# Reading a nanobody interface on a UPF0102 protein

How does a binder cover a surface that is partly oily and partly charged, without stranding polar groups away from water? This site on the UPF0102 protein COV01_00555, from Candidatus Taylorbacteria, poses that problem: its strands, loops and helix set aromatic and aliphatic side chains among acids, amides and a lysine. The binder is a nanobody, numbered sequentially along its chain, as is the target. Nothing here has been made or tested; all structures and binding effects are predicted.

Target, possibly one domain of the full protein: MKRFSSKSQKLGLLGEDIACRYIKSKGFYVIERNYTKKWGEIDIIAQDKAQKLRFIEVKSACLPVRQVSRENIDDISRETSIRPEENMHPKKMERMARTVETYISENDFLGDWQIDLVTVFIDEVGKRAKVKLWEDIVL

Starting nanobody: EVQLVESGGGLVQAGGSLGLSCSASGLTVSDLIMGWYRQAPGKQREFVARIVPDGITNYADTVKGRFTISRDNAKNTVYLQMNSLKPEDTAVYYCSSFGKGTKLYWGQGTLVTVSS

Backbone model:
Amino acid sequence: MKRFSSKSQKLGLLGEDIACRYIKSKGFYVIERNYTKKWGEIDIIAQDKAQKLRFIEVKSACLPVRQVSRENIDDISRETSIRPEENMHPKKMERMARTVETYISENDFLGDWQIDLVTVFIDEVGKRAKVKLWEDIVL
Amino acid sequence: EVQLVESGGGLVQAGGSLGLSCSASGLTVSDLIMGWYRQAPGKQREFVARIVPDGITNYADTVKGRFTISRDNAKNTVYLQMNSLKPEDTAVYYCSSFGKGTKLYWGQGTLVTVSS
């Protein structure tokens, strides 16, 4: 369940920070965060070791009472509506794709790129997070 | 005005070594992703090496162990040391810069020819 309070804004910022640390641990170099245009935004722009640009959407959610594990992350995602299919609504995908094309054009980038999703499940009580990278999600 | 100027290209025999330089003006090399790319005749431009602001380097598999990228922040210059050169390394070598708040810039290139 998504929250619409100032606490939800703080959790979103925490989720992005966690996502940045996670992708850096995978060898990505973070170029820019919160790239924003009138028509859309990109949470994280990074370059991987193979020089491919990664345009990353971050989705955060608080954990339900039960423990999150690798085997049940899809079930929790289903309950929290944080699965790629459910969280990448066609209209949002269109706006993100337009923003990506703007970035590529403005920067004269000629290399490969893809769009990724990072999901962050935050256990506020245990002060832990479960992070998953969903690579090359289809627009 | 941003300008990247490569130098140091030339003719060298296989097994030899060559050092390339990329002098930058209008930007600060320590703040950006600096890279070397190359383009052989009739082929697409390909990645060779990069150095990111925090000093981490990455290399194409075809040059690992033979090429070394480095930078001198005081001279605002990036280098590519090429050792154990092969005829397959023959190409025009381009310096590049990319990063937050800048677009991708290319130098004009410097030709490296490795003879058998």

Each round makes a change to the reference, meaning the best design so far, and is judged against it. Changes are always in the binder.

## The CDRs against the strands and helix

Problem: In round 1, does P53V gain or lose affinity for the target?

Solution: It is predicted to lose affinity, so the reference stays. Pro53 in CDR2 rests against target Tyr29, whereas the valine variant has no reliable modelled placement. Both residues are small and nonpolar, which suggests that proline's ring shape or its restraint on the backbone matters.

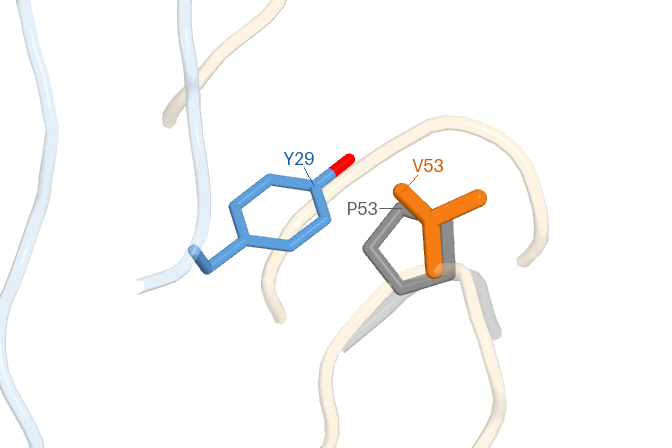
P53V beside target Tyr29, overlaid on the earlier pose, with the old side chain gray, the new one orange and the target blue. Only one of the repeated predictions is pictured each time, with dashes for its possible hydrogen bonds; a bond that most other predictions lack is treated as absent in the text.

Problem: Is T102L, in round 2, predicted to strengthen or weaken binding?

Solution: It is predicted to weaken it, and is dropped. Thr102 in CDR3 only grazes target Asn107, and with leucine the complex becomes uncertain. A larger, oily group may have nothing to bury itself against here.

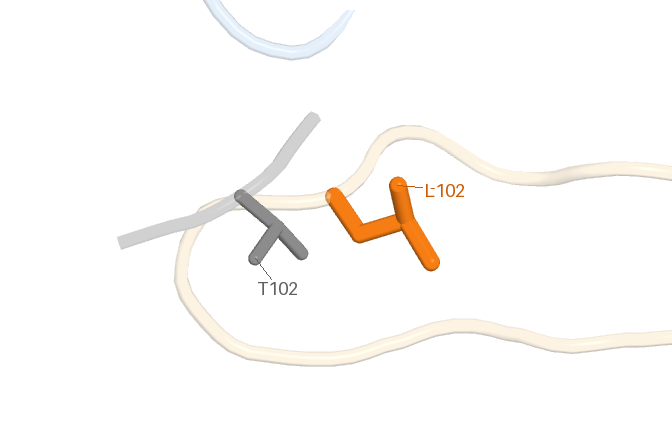
T102L, with no target residue near enough to draw.

Problem: What is I33K likely to do to binding in round 3?

Solution: It is expected to diminish it, so isoleucine stays. Ile33 in CDR1 lies against target Tyr29, Ile31 and Gln47; the lysine variant finds no convincing fit. Placing a charge on this largely nonpolar patch probably costs hydration with little in return.

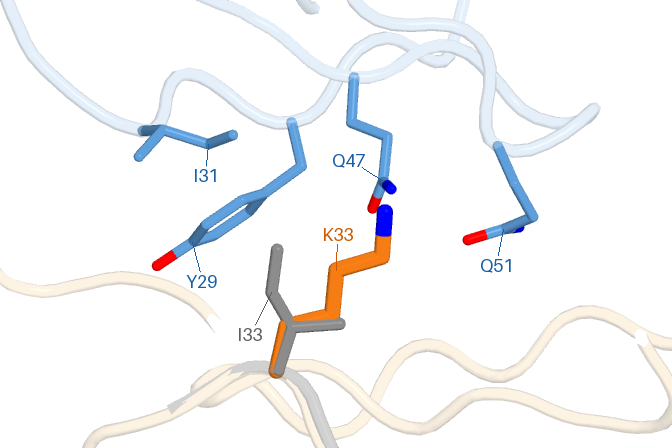
I33K overlaid on the earlier pose, near target Tyr29, Ile31, Gln47 and Gln51.

Problem: What happens to binding when the binder carries N58S, in round 4?

Solution: Predicted binding stays about level, and the reference is unchanged. Asn58 in CDR2 brushes target Lys49, while serine makes no lasting contact. That light touch seems to contribute little in this design.

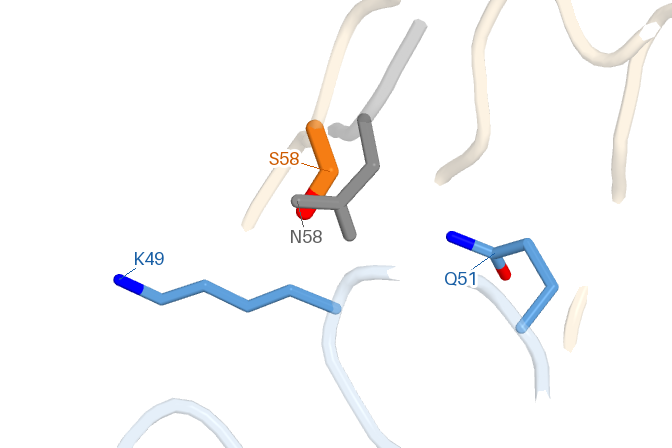
N58S with target Lys49 and Gln51.

Problem: Is round 5's L104D variant a weaker or stronger partner?

Solution: Weaker, by prediction, and it is set aside. Leu104 in CDR3 forms a backbone-to-backbone hydrogen bond with target Asn107. Aspartate has the same backbone atoms, yet no dependable complex emerges. Its negative charge may be unwelcome near target Asp108.

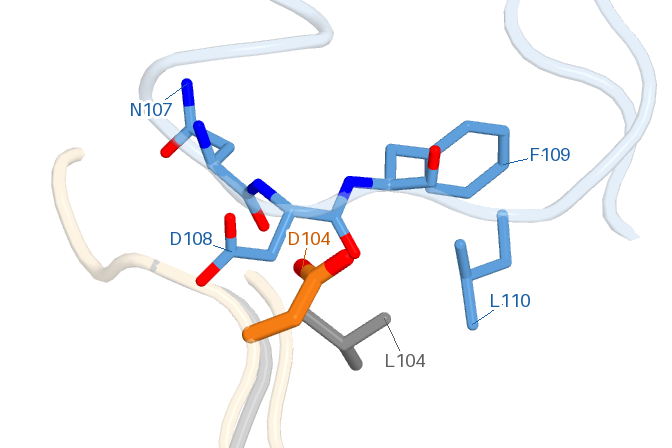
L104D overlaid on the earlier pose, beside target Asn107, Asp108, Phe109 and Leu110.

## CDR3 and its neighbours

Problem: Does F98V gain or lose affinity in round 6?

Solution: It loses predicted affinity and is discarded. Phe98 in CDR3 nestles among target Ile31, Leu53, Tyr103, Asn107 and Phe109, a mostly hydrophobic cluster where strands, helix and loop meet. With valine, the binding position is uncertain. The short branch probably cannot cover what the ring covers.

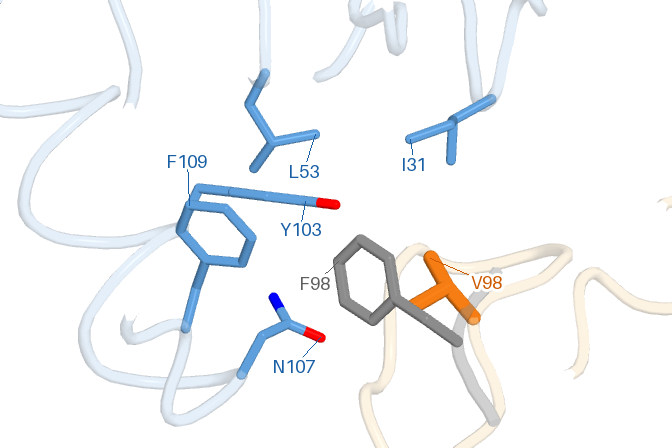
F98V among target Ile31, Leu53, Tyr103, Asn107 and Phe109.

Problem: Should K100T, in round 7, strengthen or weaken binding?

Solution: It is predicted to weaken it, so lysine remains. Lys100 in CDR3 lies against target Glu32, and the threonine variant cannot be placed with confidence. Although no salt bridge is modelled, lysine's reach and positive charge plausibly suit this acidic neighbour.

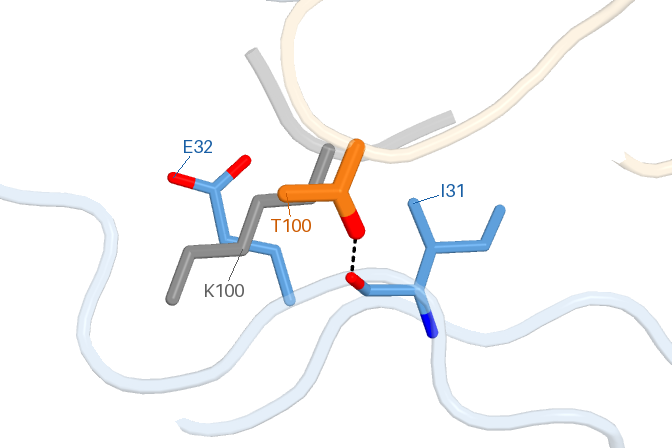
K100T near target Ile31 and Glu32.

Problem: What is L104M likely to do in round 8?

Solution: It is expected to enhance binding, and becomes the reference. Met104 retains leucine's backbone hydrogen bond to target Asn107 and adds contact with Phe109. Its flexible, unbranched chain may settle against the aromatic ring more easily.

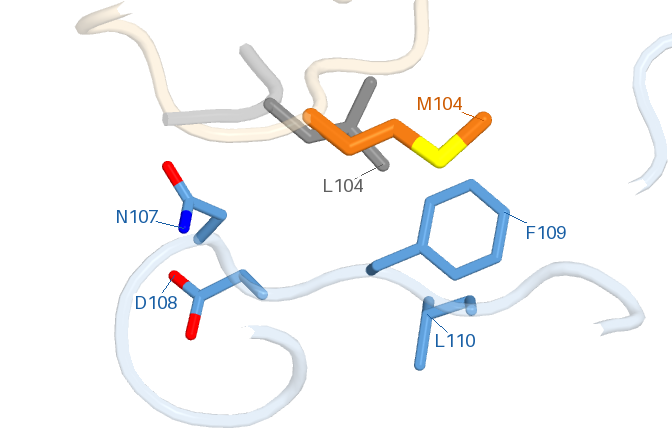
L104M with target Asn107, Asp108, Phe109 and Leu110.

Problem: What happens to binding with F98L, in round 9?

Solution: Predicted binding deteriorates sharply, and the reference holds. Phenylalanine's seat among target Ile31, Leu53, Tyr103, Asn107 and Phe109 gives way to an unreliable complex. With valine also disfavored, hydrophobicity alone seems insufficient; the cluster probably needs a broad, flat ring.

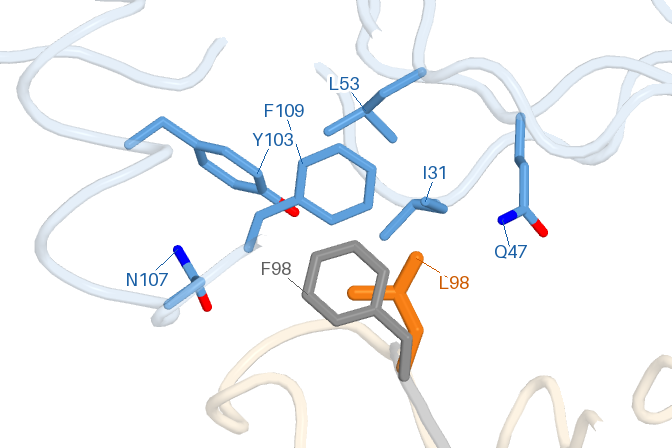
F98L among target Ile31, Gln47, Leu53, Tyr103, Asn107 and Phe109.

Problem: Does V52L make a weaker or stronger partner in round 10?

Solution: Much weaker, as modelled, so valine stays. Val52 in CDR2 joins binder Pro53 against target Tyr29, but the leucine variant has no trustworthy placement. The longer side chain may crowd a snug fit around the tyrosine.

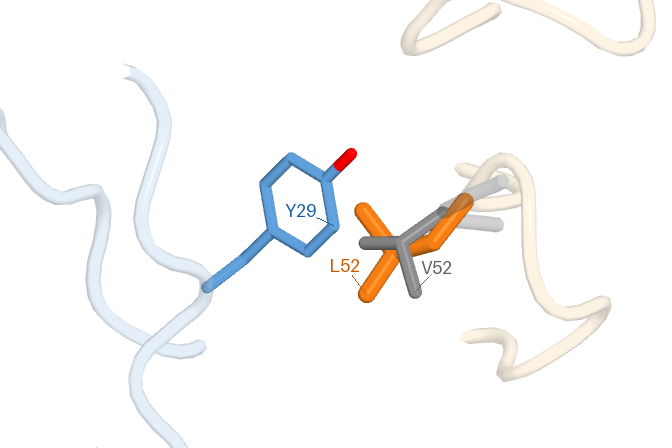
V52L beside target Tyr29.

Problem: Does T102S gain or lose affinity in round 11?

Solution: It gains predicted affinity and joins L104M in the reference. Serine, like threonine, only skims target Asn107, so the contacts do not explain the gain. Alongside the leucine result, it suggests that this spot in CDR3 prefers a small, polar residue.

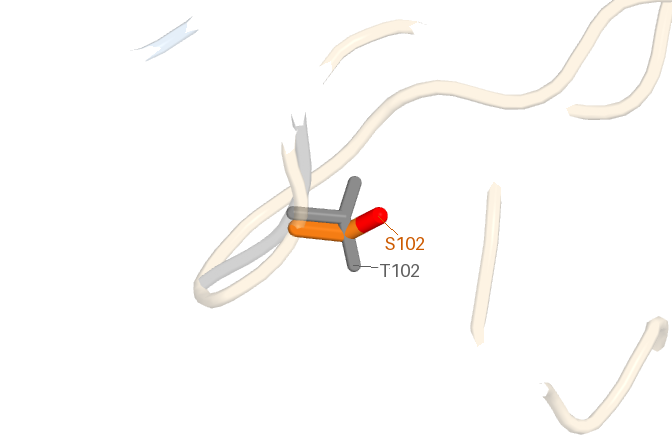
T102S, with no target residue within drawing range.

Problem: Is M104S, in round 12, predicted to strengthen or weaken binding?

Solution: It is predicted to weaken it, and methionine stays. Serine keeps both the backbone bond to target Asn107 and the contact with Phe109. Elsewhere, binder Ile33 gains contact with target Gln47, binder Tyr37 meets target Gln51, and binder Arg50 bonds to the backbone of target Asp48. These contacts do not account for the loss, though serine may cover Phe109 less fully.

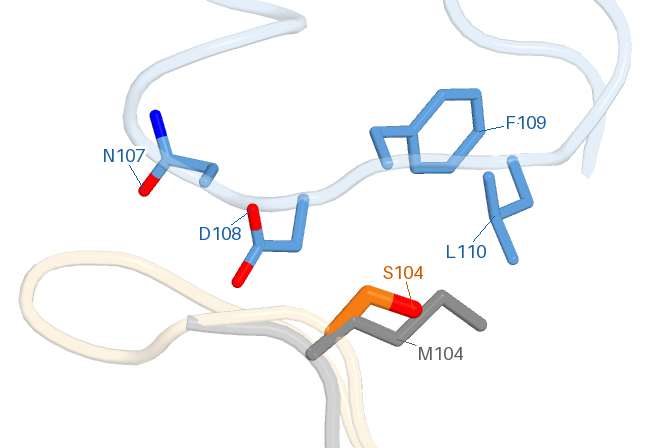
M104S with target Asn107, Asp108, Phe109 and Leu110.

Problem: What is G99V likely to do in round 13?

Solution: It is expected to diminish binding greatly, and is not kept. Gly99 in CDR3 makes only glancing contact with target Ile31; with valine, no clear binding position emerges. There may be no room for a side chain, or the loop may need a bend that glycine permits.

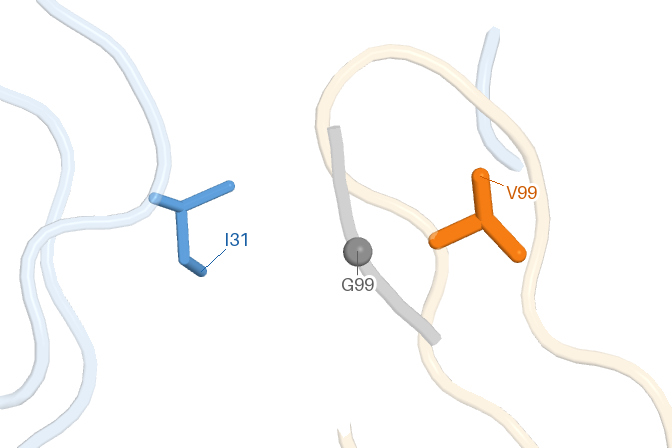
G99V overlaid on the earlier pose, next to target Ile31.

## Along the target's loops and strands

Problem: What happens to binding with M104N, in round 14?

Solution: Predicted binding improves, and this variant becomes the reference. Asn104 preserves the backbone bond to target Asn107 and the contact with Phe109, and adds a hydrogen bond to the backbone of target Leu110. Elsewhere, binder Tyr37 meets target Gln51, binder Arg50 bonds to target Asp48's backbone, and binder Asn58 settles against target Lys49.

The Tyr37 and Arg50 contacts also appear with serine, so the Leu110 bond is the more persuasive explanation. A neutral amide can donate a hydrogen bond, which charged aspartate cannot, and it reaches farther than serine.

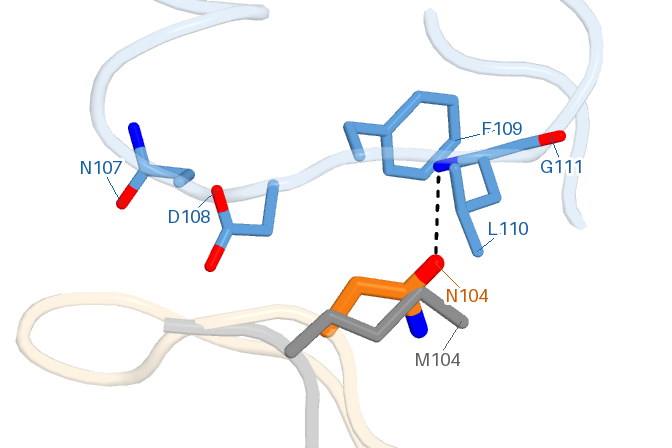
M104N with target Asn107, Asp108, Phe109, Leu110 and Gly111.

Problem: Is round 15's I33V variant a weaker or stronger partner?

Solution: Stronger, by prediction, and it is carried forward as the reference. Ile33 touches target Tyr29, Ile31 and Gln47, while valine keeps only Tyr29. Lost contacts do not explain a gain. Perhaps the smaller group eases crowding while staying nonpolar, unlike lysine.

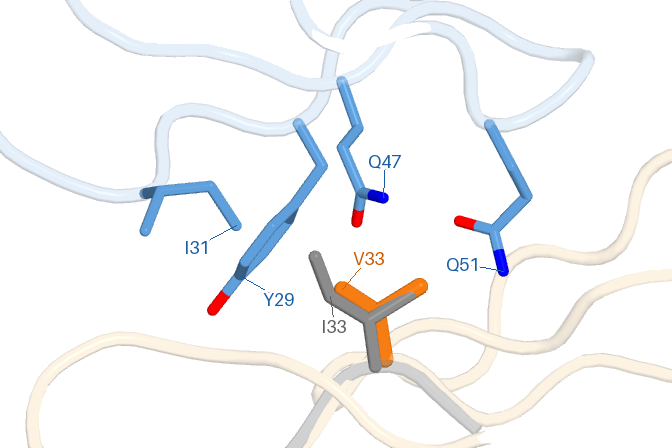
I33V near target Tyr29, Ile31, Gln47 and Gln51.

Problem: Does N58K gain or lose affinity in round 16?

Solution: It suffers a large predicted loss, so asparagine stays. Asn58 now rests against target Lys49, and the lysine variant yields no credible complex. Repulsion between the positive charges is a plausible cause, consistent with neutral serine being tolerated earlier.

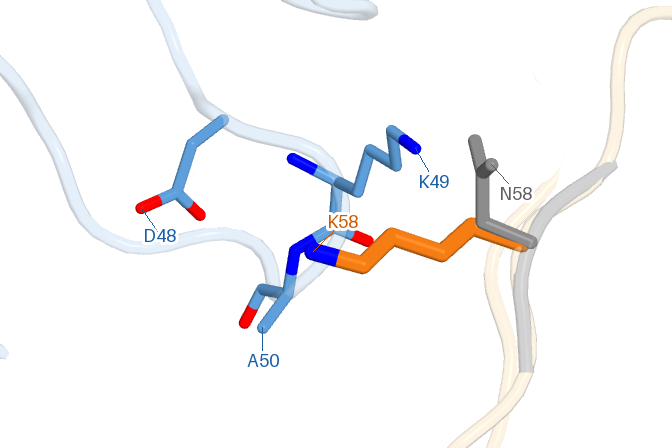
N58K overlaid on the earlier pose, near target Asp48, Lys49 and Ala50.

## What this target wants

The best design is I33V/T102S/L104N, with a confidently modelled interface and far better predicted binding than the start.

Final nanobody: EVQLVESGGGLVQAGGSLGLSCSASGLTVSDLVMGWYRQAPGKQREFVARIVPDGITNYADTVKGRFTISRDNAKNTVYLQMNSLKPEDTAVYYCSSFGKGSKNYWGQGTLVTVSS

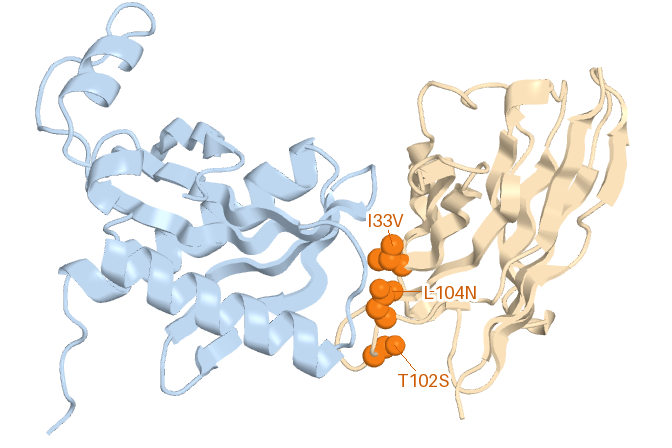
The whole final complex, with the target pale blue, the binder pale orange and side chains that differ from the start as orange spheres.

The predictions favor an aromatic anchor, binder Phe98, against target Leu53, Tyr103, Asn107 and Phe109. Around target Tyr29 they favor compact nonpolar residues: binder Val33, Val52 and Pro53.

In CDR3, they favor glycine at 99, a small serine at 102, and lysine at 100 beside target Glu32. At 104, asparagine does best among those tried, bonding to the backbones of target Asn107 and Leu110 while touching Phe109. Binder position 58, beside target Lys49, appears to suit a neutral polar residue.

Other modelled contacts come from positions never varied. Binder Lys103 forms a salt bridge with target Asp108, binder Arg50 bonds to the backbones of target Gly27 and Asp48, and framework Arg45 bonds to that of target Leu110. Framework Tyr37 and Phe47 lean on target Gln51.

The predictions argue against aliphatic replacements for binder Phe98, extra bulk at 52, 99 or 102, lysine at 33 or 58, and aspartate at 104. They also disfavor valine at 53, threonine at 100 and serine at 104. Throughout, they appear to reward fit and suitable charge more than sheer extent of contact.